# Fitting a nanobody to a helical face of an RraB domain protein

The site posed a problem of mixed chemistry: a patch of leucines and aromatic rings on neighbouring helices, bordered by acidic and basic side chains. A binder had to cover the nonpolar surface without stranding those charges away from water. The target was a regulator of ribonuclease activity B (RraB) domain-containing protein from Bacteroidota, and the binder was a 116-residue nanobody.

Target sequence: MQTDLTQLKSIFIKMNEDGFDTKSSLKWSFYFIDTRKDKLELLFRELKDYNYVIEKFDFNKDDEWVLQVSKIDSLTPEKLHKRNIAFNELADFYDAKLYDGWDVEKL

Starting nanobody: QLQLVESGGGLVQAGGSLRLSCTASGSTYSMGWFRQGPGKEREFVAYIRWSSGSTYYADSVKGRFTISRDNAKNTLYLQMNSLKSEDTAVYYCAAVDADIPFLVVWGKGTRVTVSS

Predicted complex (target, then binder):
């Protein structure tokens, strides 16, 4: 996933304009993709130790597994940027196809 | 910060064997080996989950390479048997830090050359 701090700061401004309180706790989701389920299961074992939970773990129409994990967290653009860099590296370590990105929802 | 030191690279004849070592300066969740051949992108070779000893291998090395660990020495090994010219690469040790969430650390690499 490409990550740029200036873009994230702009996104957070728009989120606040759209009614998200980015200073509060929100439910943040993160997406990992691979053709093999077992690689994503191993990656999740580490995320579980840091209180991430599976929101969805399905095989899609493109013959890929999509792992959606979530955590209730209070993130800033700087923290999310660091998280995106770290999750790209983590996907590479576990030989996953990619870290596909993030989204957020109100509690 | 976690540091990794690889050793054991060298020149070996095709069909031969070589063992790589990587010593970690701290606690890890997982450690693994990657390699980068001439003109190629870095590719996954194998990893081991440190606590359980569970292993995973790339298809290209299954049955020829064995990843293992020595807990007392905090050392990762890669036993490479039946070496082929296409195994020629710089081999990198990598680890997931156990104390800093999601931090992946890379070694400097050790060169393996397989001559025909």
């Amino acid at each position: 996933m490409q990550t740029d701090l200036t873009q994230l700061k702009s996104i957070f401004i728009k989120m606040n304009e759209d009614g998200f309180d980015t200073k509060s706790s929100l439910k943040w989701s993160f997406y990992f993709i691979d053709t093999r389920k077992d690689k994503l299961e191993l990656l999740f074992r580490e995320l579980k130790d840091y209180n991430y939970v599976i929101e969805k773990f399905d095989f899609n129409k493109d013959d890929e597994w999509v792992l959606q994990v979530s955590k209730i967290d209070s993130l800033t653009p700087e923290k999310l940027h660091k998280r995106n860099i770290a999750f790209n590296e983590l996907a590479d370590f576990y030989d996953a196809k990619l870290y596909d990105g993030w989204d957020v929802e109100k509690l | 910060q976690l540091q990794l030191v690889e050793s054991g690279g060298g020149l070996v004849q095709a069909g031969g064997s070589l063992r790589l070592s990587c010593t970690a300066s701290g606690s890890t969740y997982s450690m693994g080996w990657f390699r980068q051949g001439p003109g190629k992108e870095r590719e996954f070779v194998a990893y081991i989950r440190w606590s359980s000893g569970s292993t995973y291998y790339a298809d290209s090395v299954k049955g020829r390479f064995t990843i293992s660990r020595d807990n007392a020495k905090n050392t990762l090994y890669l036993q490479m048997n039946s070496l082929k010219s296409e195994d020629t690469a710089v081999y990198y040790c990598a680890a997931v830090d156990a104390d800093i969430p999601f931090l992946v650390v890379w070694g400097k690499g050790t060169r393996v050359t397989v001559s025909s």

All structures were computed, so every binding effect is a prediction rather than a measurement. Numbering runs sequentially along each chain, not by an antibody scheme.

In the starting model, binder Ser30, Phe34, Tyr47, Ala94, Val96 and Val104 surrounded target Phe93, while binder Phe102 lay among target residues including Leu47, Tyr50, Phe87 and Leu90. Each step was made from, and compared with, the current lead, meaning the best design up to then.

## Step 1: proline 101 to glutamate

Changing proline 101 to glutamate made predicted binding fall sharply. This proline, in the binder's CDR3 loop, had rested against target Tyr50, and the variant could not be placed reliably. A charge probably made a poor replacement for a nonpolar ring there.

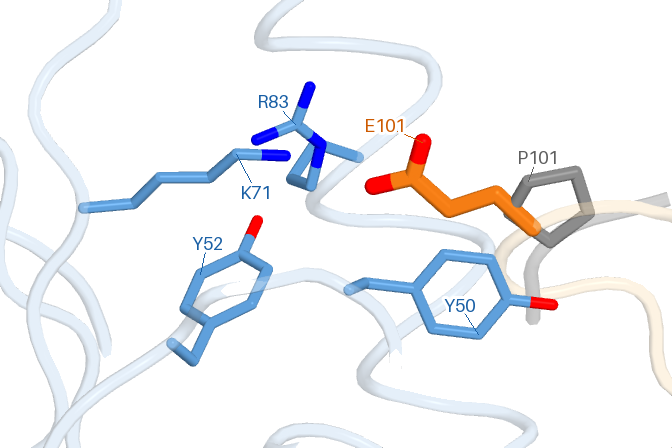
Proline 101 to glutamate, with the old side chain gray, the new one orange, and target Tyr50, Tyr52, Lys71 and Arg83 blue. These views use one predicted model apiece and draw its polar contacts as dashes; the text counts only contacts that most of the models share.

## Step 2: proline 101 to alanine

For proline 101 to alanine, the prediction was much weaker binding. Again no dependable pose emerged. Since alanine is neutral, charge alone could not explain both losses, suggesting that proline's fit against target Tyr50 or its restraint of the loop mattered.

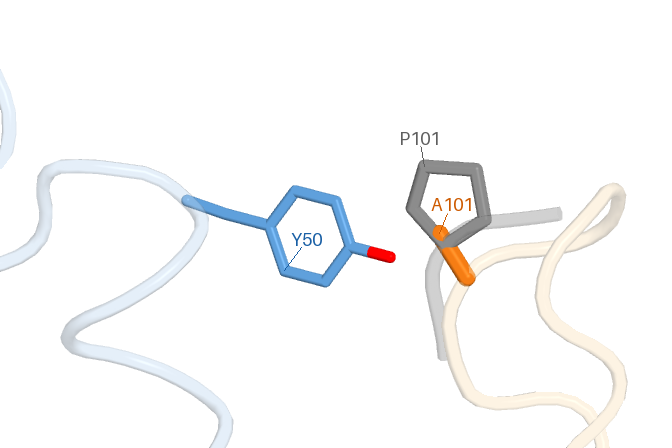
Proline 101 to alanine, overlaid on the earlier pose beside target Tyr50.

## Step 3: glycine 32 to lysine and arginine 49 to lysine

Glycine 32 to lysine with arginine 49 to lysine greatly weakened modelled binding relative to the current lead. Binder Gly32 had grazed target Phe93, and binder Arg49 had lain against target Arg45. The variant's placement was uncertain. A long, charged chain beside Phe93 was a plausible cause, but the substitutions were not separated.

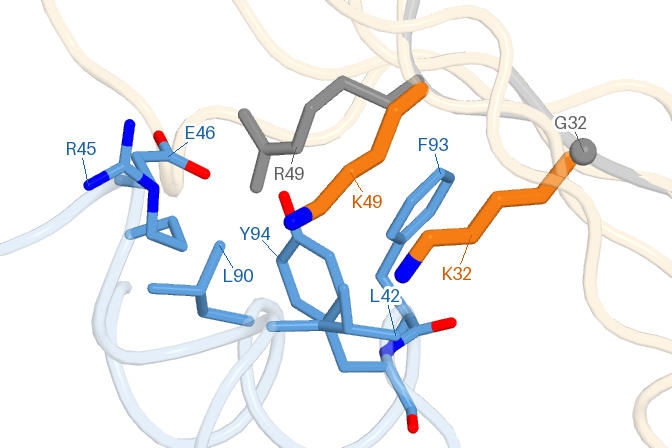
Glycine 32 to lysine and arginine 49 to lysine, overlaid on the earlier pose with target Leu42, Arg45, Phe93 and Tyr94.

## Step 4: arginine 49 to asparagine

The arginine 49 to asparagine variant showed essentially unchanged predicted binding. Asparagine gave up the contact with target Arg45 and found no lasting replacement, so the pairing of two positive side chains had apparently contributed little. The starting design remained the current lead.

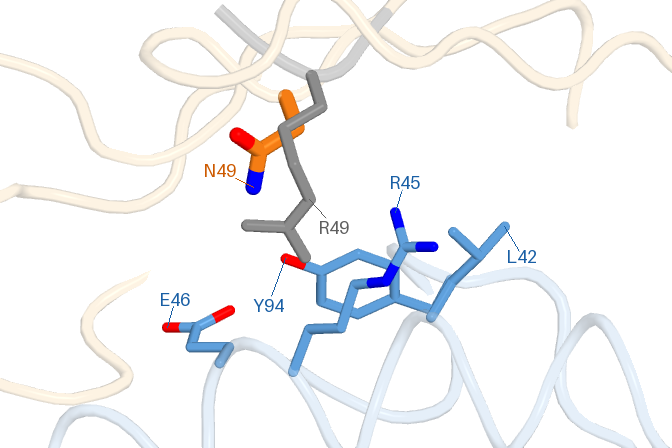
Arginine 49 to asparagine, with target Leu42, Arg45, Glu46 and Tyr94.

## Step 5: alanine 98 to methionine

Changing alanine 98 to methionine sent predicted binding far down. This CDR3 alanine had only brushed target Tyr50, and the variant yielded no trustworthy complex. There may have been too little room for a longer side chain, though the contacts did not establish that.

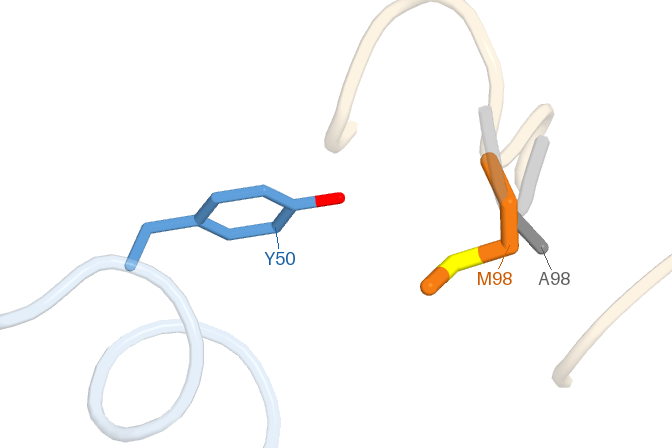
Alanine 98 to methionine, overlaid on the earlier pose near target Tyr50.

## Step 6: serine 30 to arginine and tyrosine 56 to phenylalanine

For serine 30 to arginine with tyrosine 56 to phenylalanine, the prediction was a large loss of binding. Binder Ser30 had touched target Phe93 and hydrogen-bonded to Tyr94, while binder Tyr56 had hydrogen-bonded to target Arg36 and leaned on Lys39. With both hydroxyls removed and bulk added at position 30, no reliable pose remained. Either substitution could have been responsible.

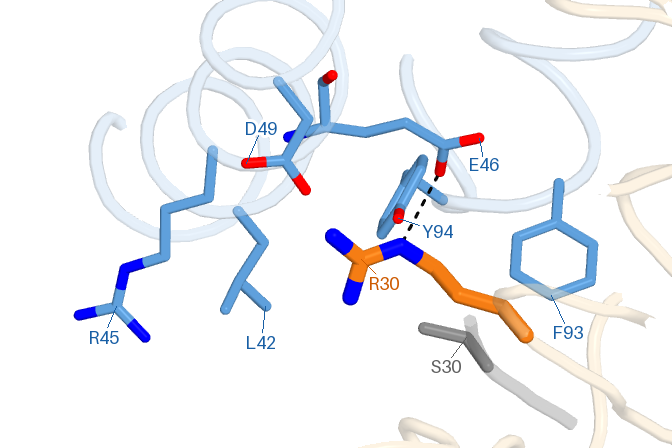
Serine 30 to arginine, with target residues including Glu46, Phe93 and Tyr94.

## Step 7: serine 30 to glutamate

Serine 30 to glutamate left computed binding far weaker than in the current lead. The variant could not be positioned with confidence. The spot beside target Phe93 and Tyr94 probably suited a small hydroxyl better than a larger carboxylate, which is costly to strip of water.

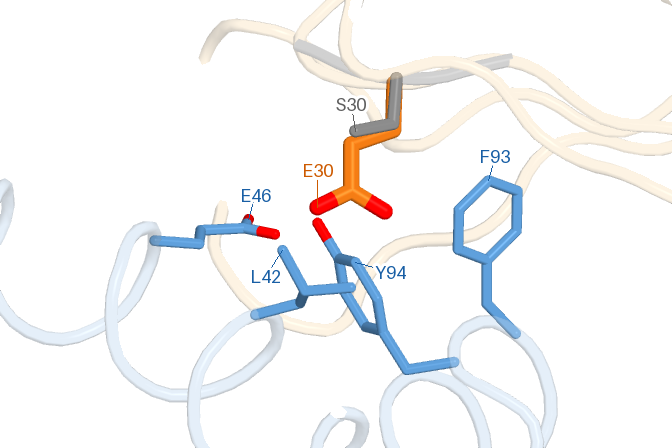
Serine 30 to glutamate, overlaid on the earlier pose with target Leu42, Glu46, Phe93 and Tyr94.

## Step 8: arginine 49 to phenylalanine and isoleucine 100 to valine

The variant combining arginine 49 to phenylalanine with isoleucine 100 to valine showed improved predicted binding. Binder Phe49 kept the contact with target Arg45 and also reached Leu42 and Tyr94, whereas position 100 had no stable contact before or after. Binder Val96 also gained target Tyr94, and binder Tyr29 traded contact with target Tyr50 for a hydrogen bond to the Arg45 backbone.

A neutral ring covering nonpolar surface offered the likelier explanation, but neither substitution was tested alone. Both were carried forward.

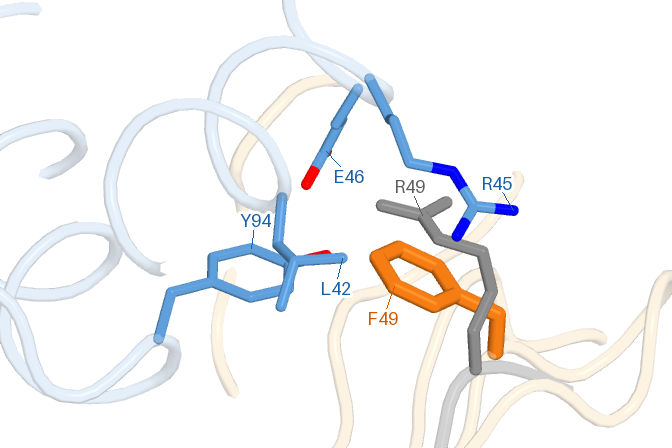
Arginine 49 to phenylalanine, with target Leu42, Arg45, Glu46 and Tyr94.

## Step 9: serine 54 to leucine and tyrosine 56 to glycine

Changing serine 54 to leucine and tyrosine 56 to glycine lowered predicted binding. In the CDR2 region, Ser54 had skimmed target Arg45, and leucine instead met Leu42. Glycine, however, lost the tyrosine's hydrogen bond to target Arg36 and its packing against Lys39 and Leu42, and binder Tyr47 parted from target Tyr94. The new contact seemingly could not repay those losses.

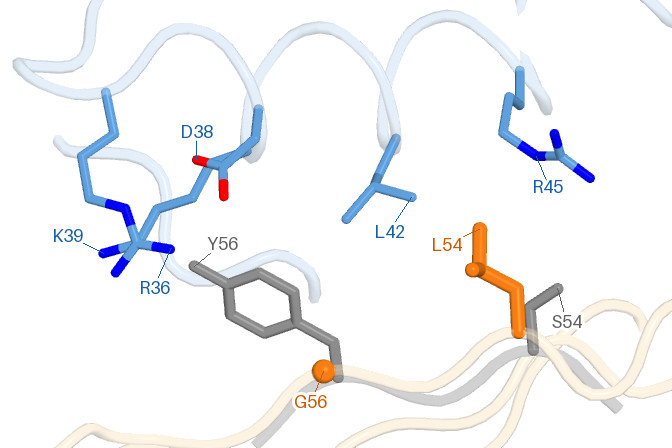
Serine 54 to leucine and tyrosine 56 to glycine, with target Arg36, Lys39, Leu42 and Arg45.

## Step 10: threonine 28 to valine

For threonine 28 to valine, the prediction was stronger binding. This swapped a hydroxyl for a methyl in CDR1, but neither residue touched the target consistently, so the contacts did not explain the gain. Val28 joined the current lead.

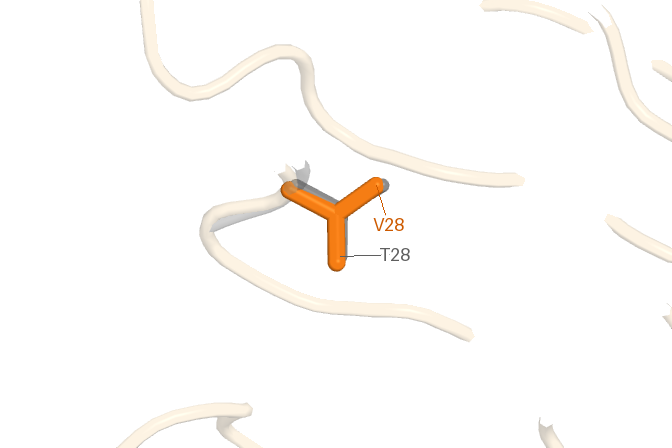
Threonine 28 to valine, with no target residue near enough to be drawn.

## Step 11: serine 30 to alanine and valine 96 to threonine

Serine 30 to alanine with valine 96 to threonine severely weakened modelled binding relative to the current lead. Binder Ser30 had hydrogen-bonded to target Tyr94, and binder Val96 had sat against target Leu90, Phe93 and Tyr94. Neither replacement held a steady contact, and binder Phe102 lost target Glu46. Removing a paired hydroxyl and adding one at a nonpolar patch could each have hurt.

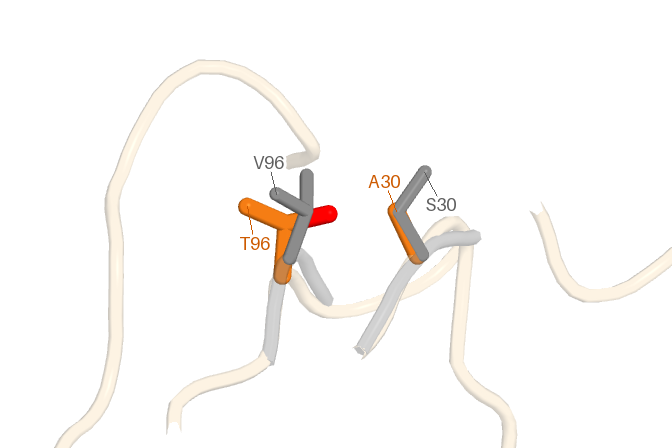
Serine 30 to alanine and valine 96 to threonine, with the old binder overlaid on the new pose and no target residue near enough to be drawn.

## Step 12: valine 96 to isoleucine

The valine 96 to isoleucine variant showed reduced predicted binding. Isoleucine kept target Phe93 and Tyr94 and reached Glu46, but lost Leu90. Binder Val104 also lost target Leu90, and binder Ser30 no longer packed against target Tyr94. Extra bulk on a chain branched near the backbone appeared to disturb the fit.

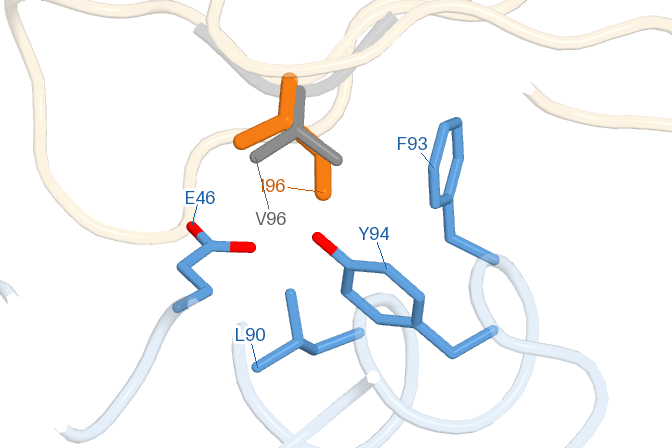
Valine 96 to isoleucine, with target Glu46, Leu90, Phe93 and Tyr94.

## Step 13: valine 96 to glutamate

Changing valine 96 to glutamate made predicted binding drop steeply. No convincing pose was found. In the old arrangement, the carboxylate would have faced target Leu90, Phe93 and Tyr94 with acidic Glu46 nearby, probably an unfavorable setting for negative charge.

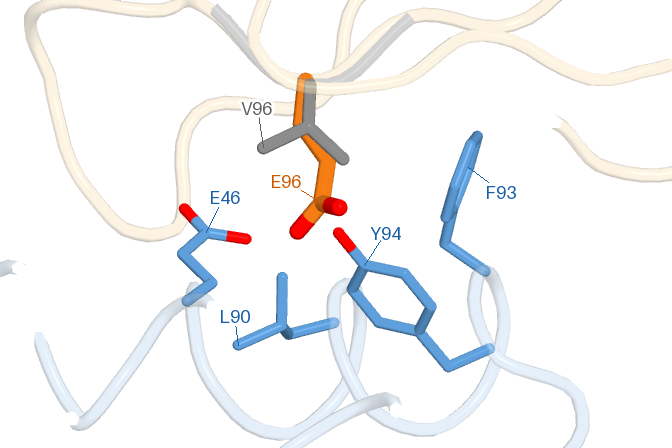
Valine 96 to glutamate, overlaid on the earlier pose with target Glu46, Leu90, Phe93 and Tyr94.

## Step 14: glycine 32 to methionine

For glycine 32 to methionine, the prediction was much poorer binding. Methionine pressed on target Phe93, which glycine had scarcely reached, and binder Tyr56 gained a hydrogen bond to target Asp38. However, binder Phe34 lost target Phe93, and binder Ser30 lost both its hydrogen bond and its packing with target Tyr94. Glycine seemed to leave room that the target's rings needed.

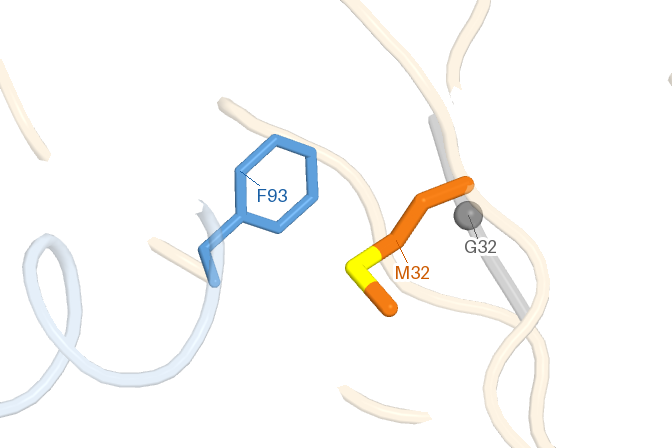
Glycine 32 to methionine, beside target Phe93.

## Step 15: methionine 31 to isoleucine and valine 96 to tryptophan

Methionine 31 to isoleucine with valine 96 to tryptophan put computed binding far below that of the current lead. Position 31 stayed in marginal contact with target Phe93. Tryptophan touched target Glu46 and Leu90 but lost Phe93 and Tyr94, and contacts shifted at binder Ser30, Phe102 and Val104. The rigid indole was probably too large, although a cost from Ile31 could not be excluded.

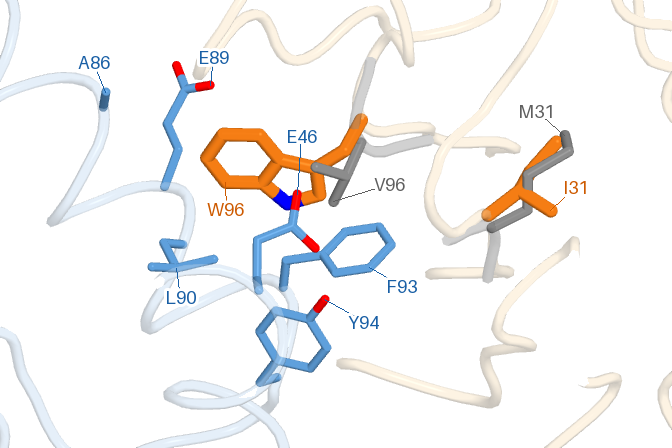
Methionine 31 to isoleucine and valine 96 to tryptophan, with target residues including Glu46, Leu90, Phe93 and Tyr94.

## Step 16: valine 96 to methionine

The valine 96 to methionine variant showed improved predicted binding and became the current lead. Methionine retained target Leu90, Phe93 and Tyr94 while adding Glu46, although binder Phe102 lost target Arg83 and binder Val104 lost target Leu90. Isoleucine and tryptophan had also reached Glu46, but each gave up part of the original patch. An unbranched, flexible chain apparently could span all of it.

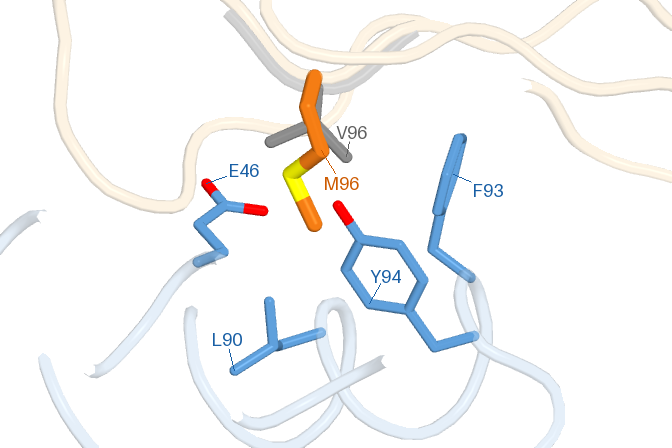
Valine 96 to methionine, with target Glu46, Leu90, Phe93 and Tyr94.

## The resulting design and what the target wants

The best design combined threonine 28 to valine, arginine 49 to phenylalanine, valine 96 to methionine and isoleucine 100 to valine. Its interface was modelled with confidence, and its predicted binding was far better than at the start.

Final nanobody: QLQLVESGGGLVQAGGSLRLSCTASGSVYSMGWFRQGPGKEREFVAYIFWSSGSTYYADSVKGRFTISRDNAKNTLYLQMNSLKSEDTAVYYCAAMDADVPFLVVWGKGTRVTVSS

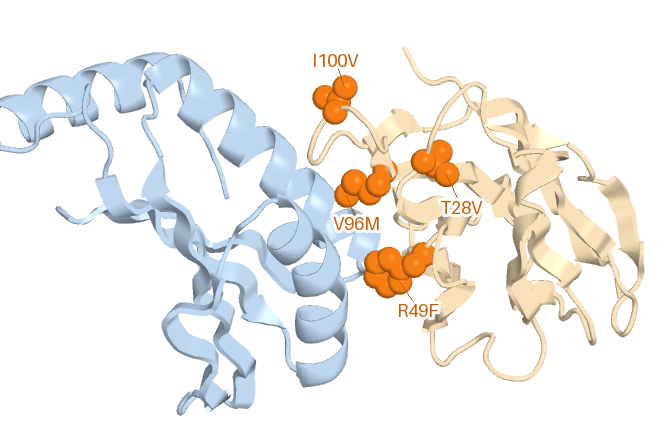
The final complex, with the target pale blue, the binder pale orange and the side chains that differ from the start as orange spheres.

The predictions favored close nonpolar coverage of target Leu90, Phe93 and Tyr94. On the binder, that meant flexible methionine at 96, a small hydrogen-bonding serine at 30 and glycine at 32. They also favored proline at 101 against target Tyr50, a small residue at 98 and, for unexplained reasons, valine at 28. Support for phenylalanine at 49 and tyrosine at 56, both touching target Leu42, came only from paired substitutions. Binder Tyr29, Phe34, Tyr47 and Phe102 supplied further aromatic contacts but were never varied.

The changes to avoid, by these predictions, were negative charge at binder positions 30, 96 and 101, long side chains at 32 and 98, and added bulk at 96 that was branched or rigid. A new contact was a poor trade when it loosened the binder's hold on the target's central leucine and aromatic rings.